Side-chain replacements in a nanobody modelled against a Burkholderia Xcc1710-like protein

The surface covered by the starting nanobody ran from a long loop of the target onto the edge of a strand and a neighbouring helix. The nanobody's CDR2 and nearby framework lay along the loop, while CDR3 met the strand. The target was the Xcc1710-like domain-containing protein from Burkholderia, possibly represented here by a single domain. All structures and binding outcomes described here were computed, not measured.

Target sequence: MHHSGSPAGAAPTGTARGRRRAHPSPWRPARRPGPLRPGAGQNGATGPTDTADNDLKLHQDPSEALNTVTGYGPDYVDINLARHEHSVIVLPAAPVMAWPVDAFEALEARHFELLLDPSPEVVIFGSGARLRFPHPRLTAALAARRIGVETMDFQAACRTYNILMGEGRKVAAALLIERPAA

Starting nanobody sequence: DVQLVESGGGLVHPGGSLRLSCAASGRNLRDLIMGWFRQAPGKDREFVAAIIWATENKYYADSVQGRFTISRDNDKNSVYLQMNSLKPEDTAVYYCAARDLLGSSLGRGGFAYWGRGTQVTVSS

Computed backbone of the complex, before any changes:
């Protein structure tokens, strides 16, 4: 089912990354400021993943930042501490791309064909809350280019992307974030 | 299970410089985001700077942008805060802190490990 990626060239470098949404301030000592009482921060256990907070303005050094997954939850993923509440395509050295699909059952070949242009060696597909494999016809264009697709659940996809990105691999993550049922 | 030890605090005149150090142990630092917070008397603890260990992505609060620089040293398992153009408003206890690189709604998403702090005083 899964393919080895084509021997595409070295990892891209040097472009501005989509690591920030306009005006997000994701850095807080805890997910909410309440847990950081004066004098109480020595063992500040915290709750769930931080929500971006517009109380704090943060400046990322632009010179060499790679897109790194810094958090996830049932309906979001944080890339470089910026929250995305929709499906995304993540590459190490390019802006984060919105991935216009919000349900596994809505996946079409055209959604995976978006990865032909950046042409990674391997795509890490995070299928959401549980492991679900896309039908081979959906990834056929990638296979024709020898771009492997590795399917895993969301948590595993985030971790695996960070590992491969940190190794300098030309990796992309296609991370499905599904909308809750209405 | 990360132990953090700050050093380098002290008294400095306005416009001066100071370098804080934080030695870390107990975990693989490549799985961490490390940073600095500060707390002035009577105020809430506030974010100063952070660095993703693995990629060296760096982040700064608006109030210190352009004056402070965070960095790390793999060989010494240490994070540094170079503070330049210091102002009286920078007077605070400075804390080294760490969080997991990957925070999740089922896990810890905020800074969970803290040092004891080091005093920085900027005064004539």
């Amino acid at each position: 089912m899964h393919h080895s990626g084509s021997p595409a060239g070295a990892a891209p470098t040097g472009t501005a990354r989509g690591r920030r949404r306009a005006h997000p301030s994701p850095w807080r000592p805890a997910r909410r400021p309440g847990p950081l009482r004066p004098g109480a921060g020595q063992n500040g256990a915290t709750g769930p993943t931080d929500t971006a907070d517009n109380d704090l303005k943060l400046h990322q050094d632009p010179s060499e930042a790679l897109n790194t997954v810094t958090g996830y939850g049932p309906d979001y993923v944080d890339i470089n501490l910026a929250r995305h509440e929709h499906s995304v395509i993540v590459l190490p050295a390019a802006p984060v791309m919105a991935w216009p699909v919000d349900a596994f059952e809505a996946l079409e070949a055209r959604h995976f064909e978006l990865l032909l242009d950046p042409s990674p060696e391997v795509v890490i597909f995070g299928s959401g809350a549980r492991l679900r494999f896309p039908h081979p016809r959906l990834t056929a264009a990638l296979a024709a280019r020898r771009i492997g697709v590795e399917t895993m659940d969301f948590q595993a996809a985030c971790r695996t992307y960070n590992i491969l990105m940190g190794e300098g691999r030309k990796v992309a993550a296609a991370l499905l974030i599904e909308r809750p049922a209405a | 299970d990360v132990q953090l030890v700050e050093s380098g605090g002290g008294l400095v005149h306005p416009g001066g410089s100071l370098r804080l150090s934080c030695a870390a142990s107990g975990r693989n630092l490549r799985d961490l985001i490390m940073g600095w917070f500060r707390q002035a008397p009577g105020k809430d603890r506030e974010f100063v700077a952070a660095i993703i260990w693995a990629t060296e992505n760096k982040y700064y609060a608006d109030s210190v942008q352009g004056r402070f620089t965070i960095s790390r040293d793999n060989d010494k398992n240490s994070v540094y805060l170079q503070m330049n153009s210091l102002k009286p408003e920078d007077t605070a206890v400075y804390y080294c802190a760490a969080r997991d690189l990957l925070g999740s709604s089922l896990g810890r998403g905020g800074f969970a490990y803290w040092g004891r702090g080091t005093q920085v005083t900027v005064s004539s």

Residues were numbered sequentially along each chain, without an antibody numbering scheme. Each round made replacements in the working design, the best nanobody so far, and compared the variant with it.

The first round made the replacement Gly103Ala in CDR3, where the glycine formed backbone hydrogen bonds with target Thr70 and Tyr72. The variant outperformed the starting nanobody in silico and became the working design. Alanine kept those bonds, and in a shifted pose binder Leu102 reached target Gly71 while binder Ser105 packed against target Tyr76. Being less flexible than glycine, alanine may have steadied the loop against the strand.

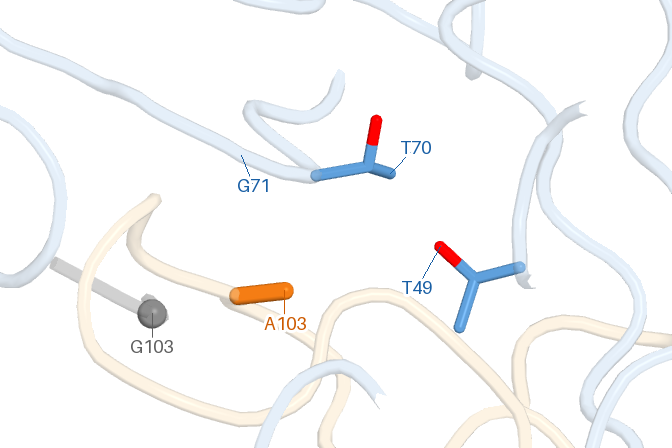
Gly103Ala near target Thr49, Thr70 and Gly71, with the old side chain gray, the new one orange and target residues blue. Dashes in these pictures mark polar contacts in a single prediction; the text goes by what most predictions agree on, which may be fewer bonds.

Round two combined Tyr59Leu in CDR2 with Gly109Leu in CDR3. The tyrosine had rested on target Gln60 and Leu81, whereas the glycine had no lasting contact. This pair outperformed the working design in silico, and both were carried forward. Leu59 kept the tyrosine's partners, and both new leucines touched target Leu58. A small hydrophobic cluster plausibly formed, although neither replacement could be credited alone.

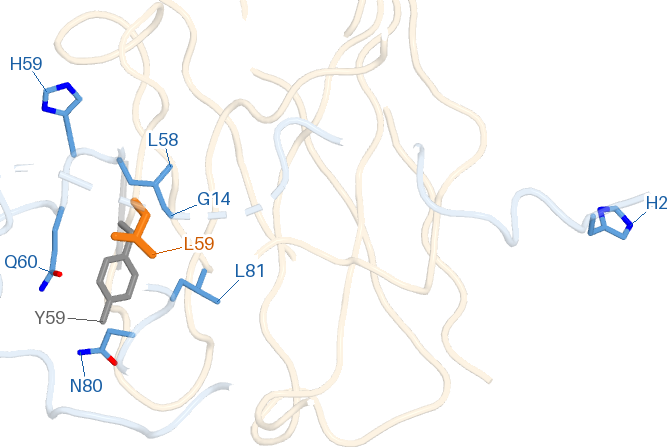
Tyr59Leu among target Leu58, Gln60 and Leu81.

Round three introduced Leu102Tyr, Leu106Trp and Arg108Lys in CDR3. Leu102 had packed against target Val69 through Tyr72 and Arg159, and the backbone of Leu106 had bonded to target Tyr76 and Arg83. Arg108 had engaged target Asp53, Asn54, Leu56, Leu81 and Arg83. In silico, the variant underperformed. Tyr102 bonded to target Asn162 but left Thr70 and Gly71, Trp106 found no stable partner, and Lys108 moved to target Pro29. The larger aromatic rings may have displaced the loop.

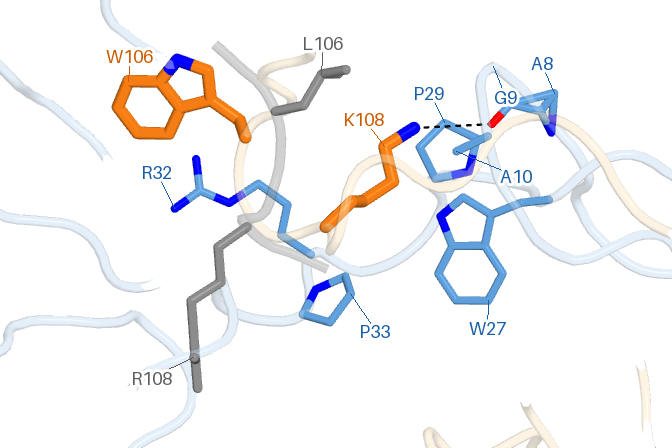
Arg108Lys and Leu106Trp near target Trp27, Pro29 and Arg32, with the old binder overlaid on the new pose.

In round four, Leu106Lys, Gly107Ser and Arg108Lys changed the same stretch, where Leu106 and Arg108 held the contacts just described and Gly107 only grazed target Arg83. The variant outperformed the working design in silico and took its place. The backbones of Lys106 and Ser107 paired with target Pro48, Lys106 packed on target Thr49 and Thr51, and Ser107 bonded to target Asp53. Lys108 engaged target Asn54, Leu56, Leu81 and Arg83. Polar side chains seemed to suit this polar region, and the contrast with round three suggested that the effect of Lys108 depended on the accompanying replacements.

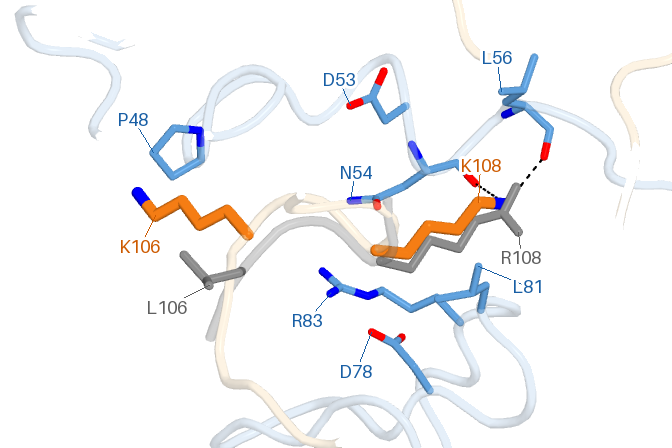
Arg108Lys and Leu106Lys near target Pro48, Asp53, Asn54 and Arg83, with the old binder overlaid.

Round five paired Ile33Thr in CDR1 with Tyr113Asp in CDR3. The isoleucine had packed on target Thr70 and Leu81, while the tyrosine had no regular partner. The result underperformed by a wide margin in silico. Thr33 retained only Leu81, and binder Leu101 and Leu102 lost packing on target Thr68 through Thr70, despite a new salt bridge between binder Asp31 and target Arg159. Reduced hydrophobic coverage was one possible cause, but Asp113, though not a contact, could have altered the loop.

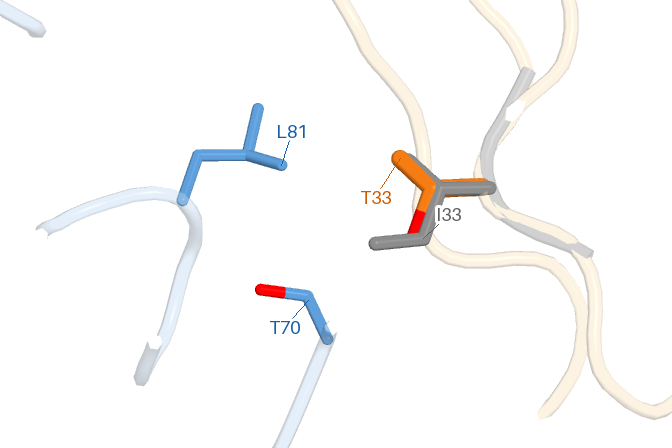
Ile33Thr beside target Thr70 and Leu81, with the old binder overlaid.

Round six restored three original residues through Leu59Tyr, Ser107Gly and Lys108Arg. Leu59 had touched target Leu58, Gln60 and Leu81, Ser107 had bonded to target Pro48 and Asp53, and Lys108 had lain by target Asn54. The reversion underperformed in silico. Tyr59 and Arg108 were both well connected, but Gly107 bonded only to target Asp50, and binder Lys106 lost target Pro48 and Thr49. That loosened hold may have outweighed the new contacts.

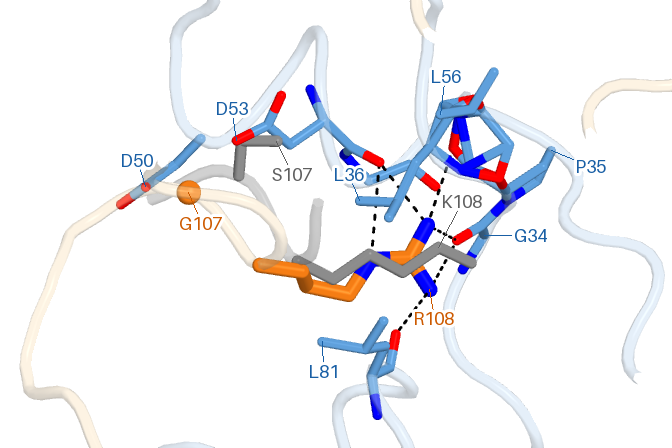
Lys108Arg and Ser107Gly near target Asp50, Asp53, Asn54 and Leu56.

Arg99Tyr was the sole replacement in round seven, at a CDR3 residue that hydrogen-bonded to the backbone of target Thr70. It underperformed severely in silico, and no reliable binding pose emerged. A rigid ring probably could not reproduce the reach and hydrogen bonding of arginine.

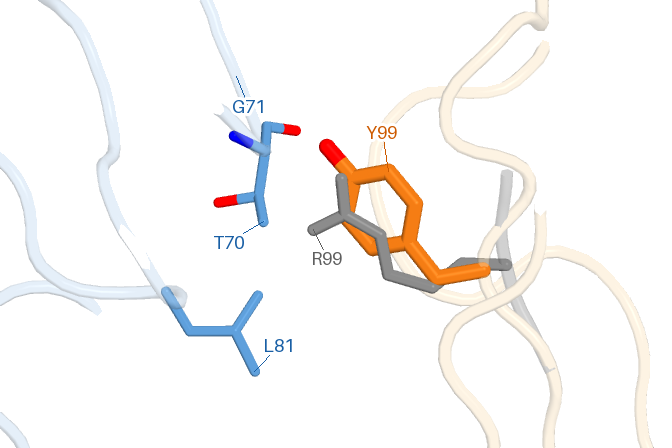
Arg99Tyr near target Thr70, Gly71 and Leu81, with the variant overlaid on the earlier pose.

Round eight brought together Glu56Ser, Lys108Arg and Phe111Trp. Glu56 in CDR2 had no persistent contact, Lys108 engaged target Asn54, Leu56, Leu81 and Arg83, and Phe111 in CDR3 brushed target Thr46. The combination underperformed the working design in silico. Ser56 remained unengaged, while Arg108 and Trp111 merely skimmed target Gly44 through Pro48. Losing the lysine's network was a plausible cost, though it was not isolated.

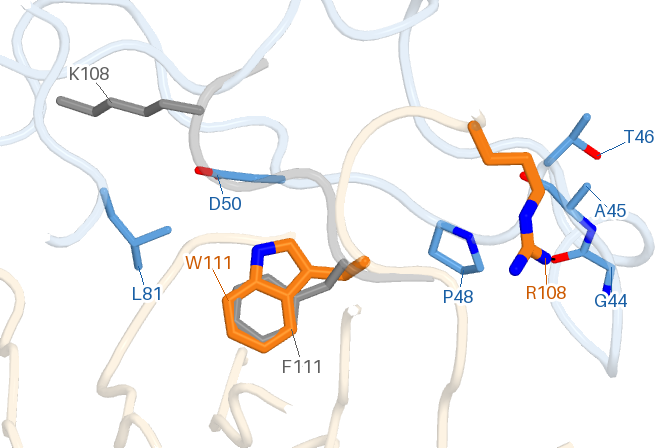
Lys108Arg and Phe111Trp near target Gly44, Ala45, Thr46 and Pro48, with the old binder overlaid.

Round nine tested Leu102Phe alone, where leucine lay between the target's Val69 to Tyr72 stretch and its helix residues Cys158 and Arg159. Phenylalanine underperformed leucine in silico. The ring reached target Asn162 but gave up Thr70 and Gly71, as tyrosine had, and binder Leu101 and Ser104 also lost packing. This suggested a site too confined for an aromatic ring.

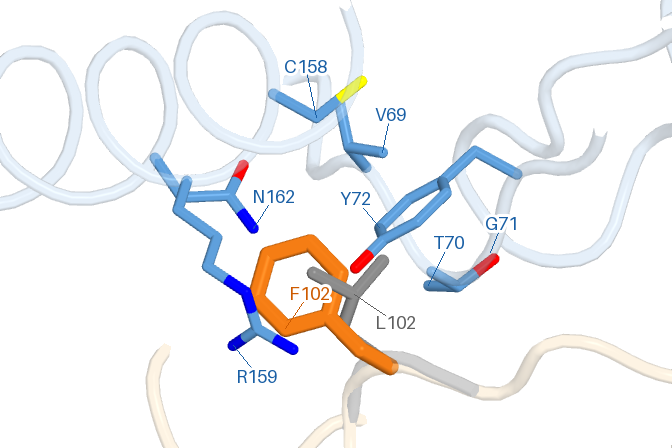
Leu102Phe near target Val69, Tyr72, Arg159 and Asn162, with the old binder overlaid.

In round ten, Ile33Lys replaced a contact with target Thr70 and Leu81, and Thr55Lys in CDR2 replaced one with target Leu66 and Met165. The variant underperformed greatly in silico and could not be placed on the target with confidence. Charges facing these largely nonpolar patches were a likely reason, but either lysine could have been responsible.

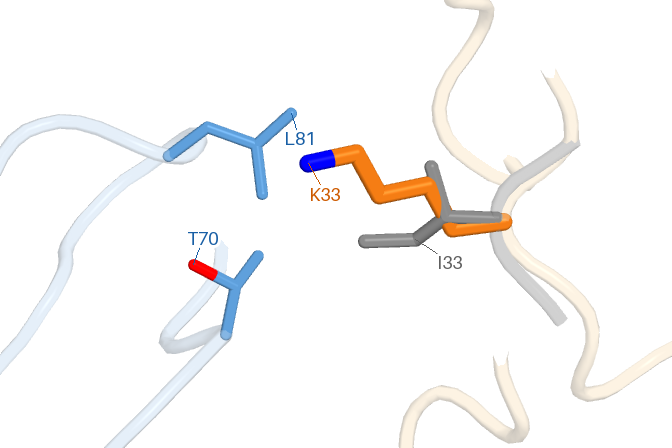
Ile33Lys beside target Thr70 and Leu81, with the variant overlaid on the earlier pose.

Round eleven joined Leu101Asp to Ser107Gly in CDR3. The leucine had packed on target Thr68, and the serine had bonded to target Pro48 and Asp53. In silico, this design underperformed heavily. Asp101 only grazed target Val69 and Thr70, Gly107 had no firm contact, and binder Ala103 and Lys106 lost their backbone pairing with target Tyr72 and Pro48, respectively. CDR3 appeared to have loosened at two places.

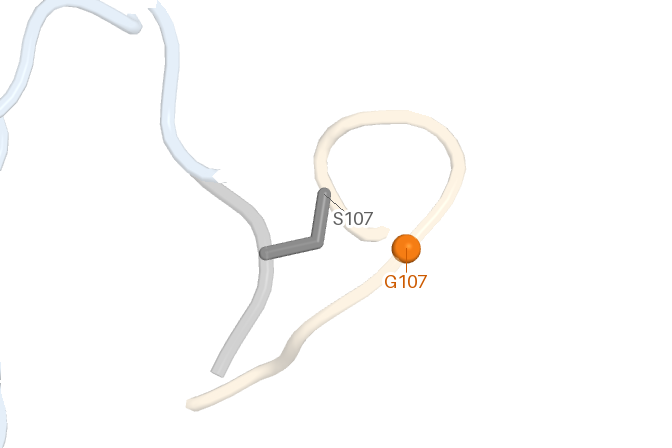
Ser107Gly with the old binder overlaid and no target residue near enough to draw.

Round twelve made Ser104Gly, Leu109Phe and Phe111Ile, all in CDR3. Ser104 had bonded to and packed on target Tyr72, Leu109 by then rested on target Asp53, and Phe111 lightly touched target Thr46. The variant underperformed its parent by a large margin in silico. Gly104 and Phe109 scarcely met the target, Ile111 had no stable contact, and binder Ser105 lost its bonds to target Tyr76 and Arg83. New packing elsewhere on target Trp27 apparently did not make up for the disrupted loop.

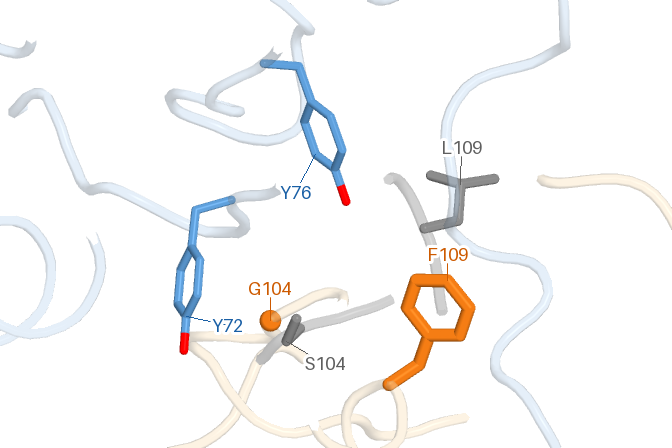
Leu109Phe and Ser104Gly near target Tyr72 and Tyr76, with the old binder overlaid.

Round thirteen combined Asn57Ser with Leu102Met. Asn57 in CDR2 had packed on target Ala65 and bonded to target Asn80 and the Leu66 backbone, while Leu102 sat between the target's strand and helix. The variant roughly matched the working design in silico and was not adopted. Ser57 kept the Leu66 bond, and Met102 retained target Val69, Thr70, Tyr72 and Arg159. Flexible, nonpolar methionine seemed a tolerable substitute, although opposing effects could have cancelled.

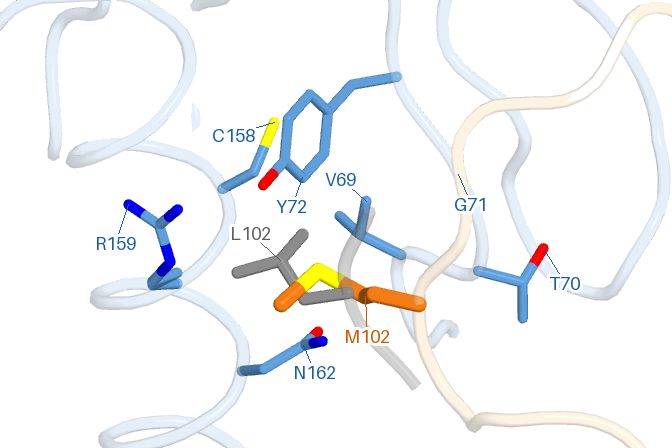
Leu102Met among target Val69, Thr70, Tyr72 and Arg159.

Round fourteen applied Asn57Arg to the same contact with target Ala65, Leu66 and Asn80. It performed about equally in silico, so asparagine stayed. Arginine added hydrogen bonds to target Gln60, Asn67 and the Ala65 backbone, yet these brought no predicted advantage. All three side chains tried here bonded to the Leu66 backbone, which may have been sufficient.

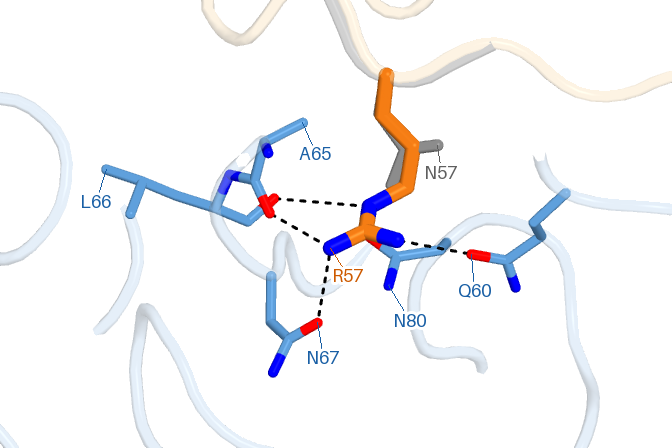
Asn57Arg near target Gln60, Ala65, Leu66, Asn67 and Asn80, with the old binder overlaid.

Round fifteen comprised Leu59Tyr, Leu102Asp and Ala112Ser. Leu59 had packed on target Leu58, Gln60 and Leu81, Leu102 had bridged the target's strand and helix, and Ala112 in CDR3 had no regular partner. Together they underperformed sharply in silico. Tyr59 bonded to Gln60 but lost Leu58, Ser112 stayed unengaged, and Asp102 touched only target Tyr72, forming no salt bridge with target Arg159. A short, charged side chain probably suited this packing site poorly, though the other replacements may have contributed.

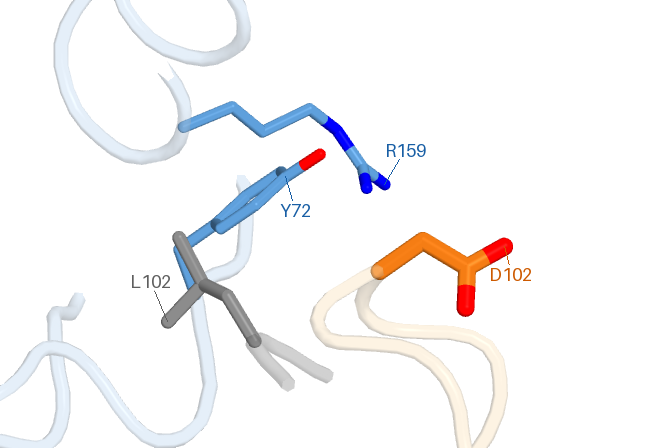
Leu102Asp near target Tyr72 and Arg159, with the old binder overlaid.

Round sixteen paired Ile52Thr in CDR2, where isoleucine packed on target Asn80, with Lys108Arg, where lysine engaged target Asn54, Leu56, Leu81 and Arg83. The pair underperformed in silico. Thr52 made no lasting contact, and Arg108 gained target Leu58 but lost Asn54. Either loss might have explained the decline.

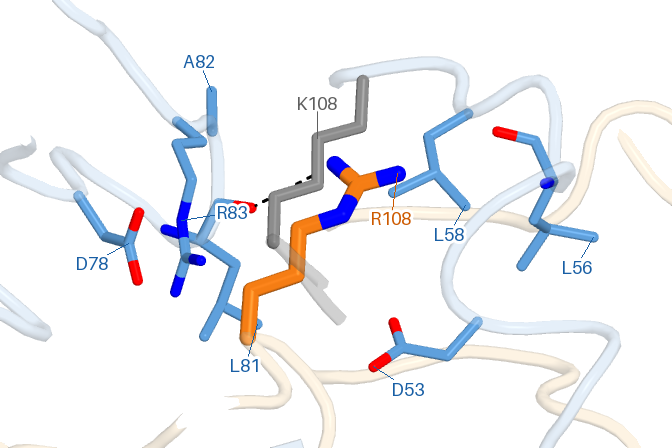
Lys108Arg near target Leu56, Leu58, Leu81 and Arg83.

The best design overall was therefore that of round four, carrying Tyr59Leu, Gly103Ala, Leu106Lys, Gly107Ser, Arg108Lys and Gly109Leu. It outperformed the starting nanobody by a wide margin in silico, and its interface was predicted with confidence.

Final nanobody sequence: DVQLVESGGGLVHPGGSLRLSCAASGRNLRDLIMGWFRQAPGKDREFVAAIIWATENKLYADSVQGRFTISRDNDKNSVYLQMNSLKPEDTAVYYCAARDLLASSKSKLGFAYWGRGTQVTVSS

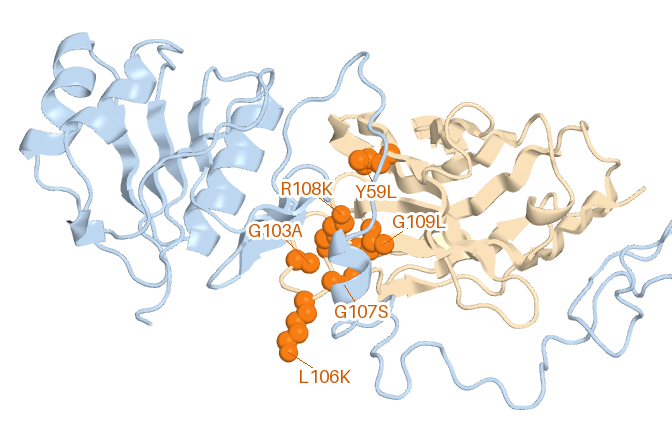
The final complex, with the target pale blue, the binder pale orange and side chains differing from the start as orange spheres.

The predictions favored a binder whose CDR3 followed the target strand at Thr70 to Tyr72. Single replacements gave the clearest evidence, supporting arginine over tyrosine at binder position 99, leucine over phenylalanine at 102, and alanine over glycine at 103. Grouped replacements pointed, less certainly, to aliphatic side chains at binder positions 33, 52, 59, 101 and 109, a small polar serine at 104, and Lys106, Ser107 and Lys108 against target Pro48 to Asn54 and Arg83. Binder position 57 tolerated varied polar side chains that reached the backbone of target Leu66. The predictions disfavored aromatic rings at binder positions 99 and 102, and variants that placed charges at 33, 55, 101 or 102 or glycine at 104 or 107. Extra contacts alone did not ensure better predicted binding.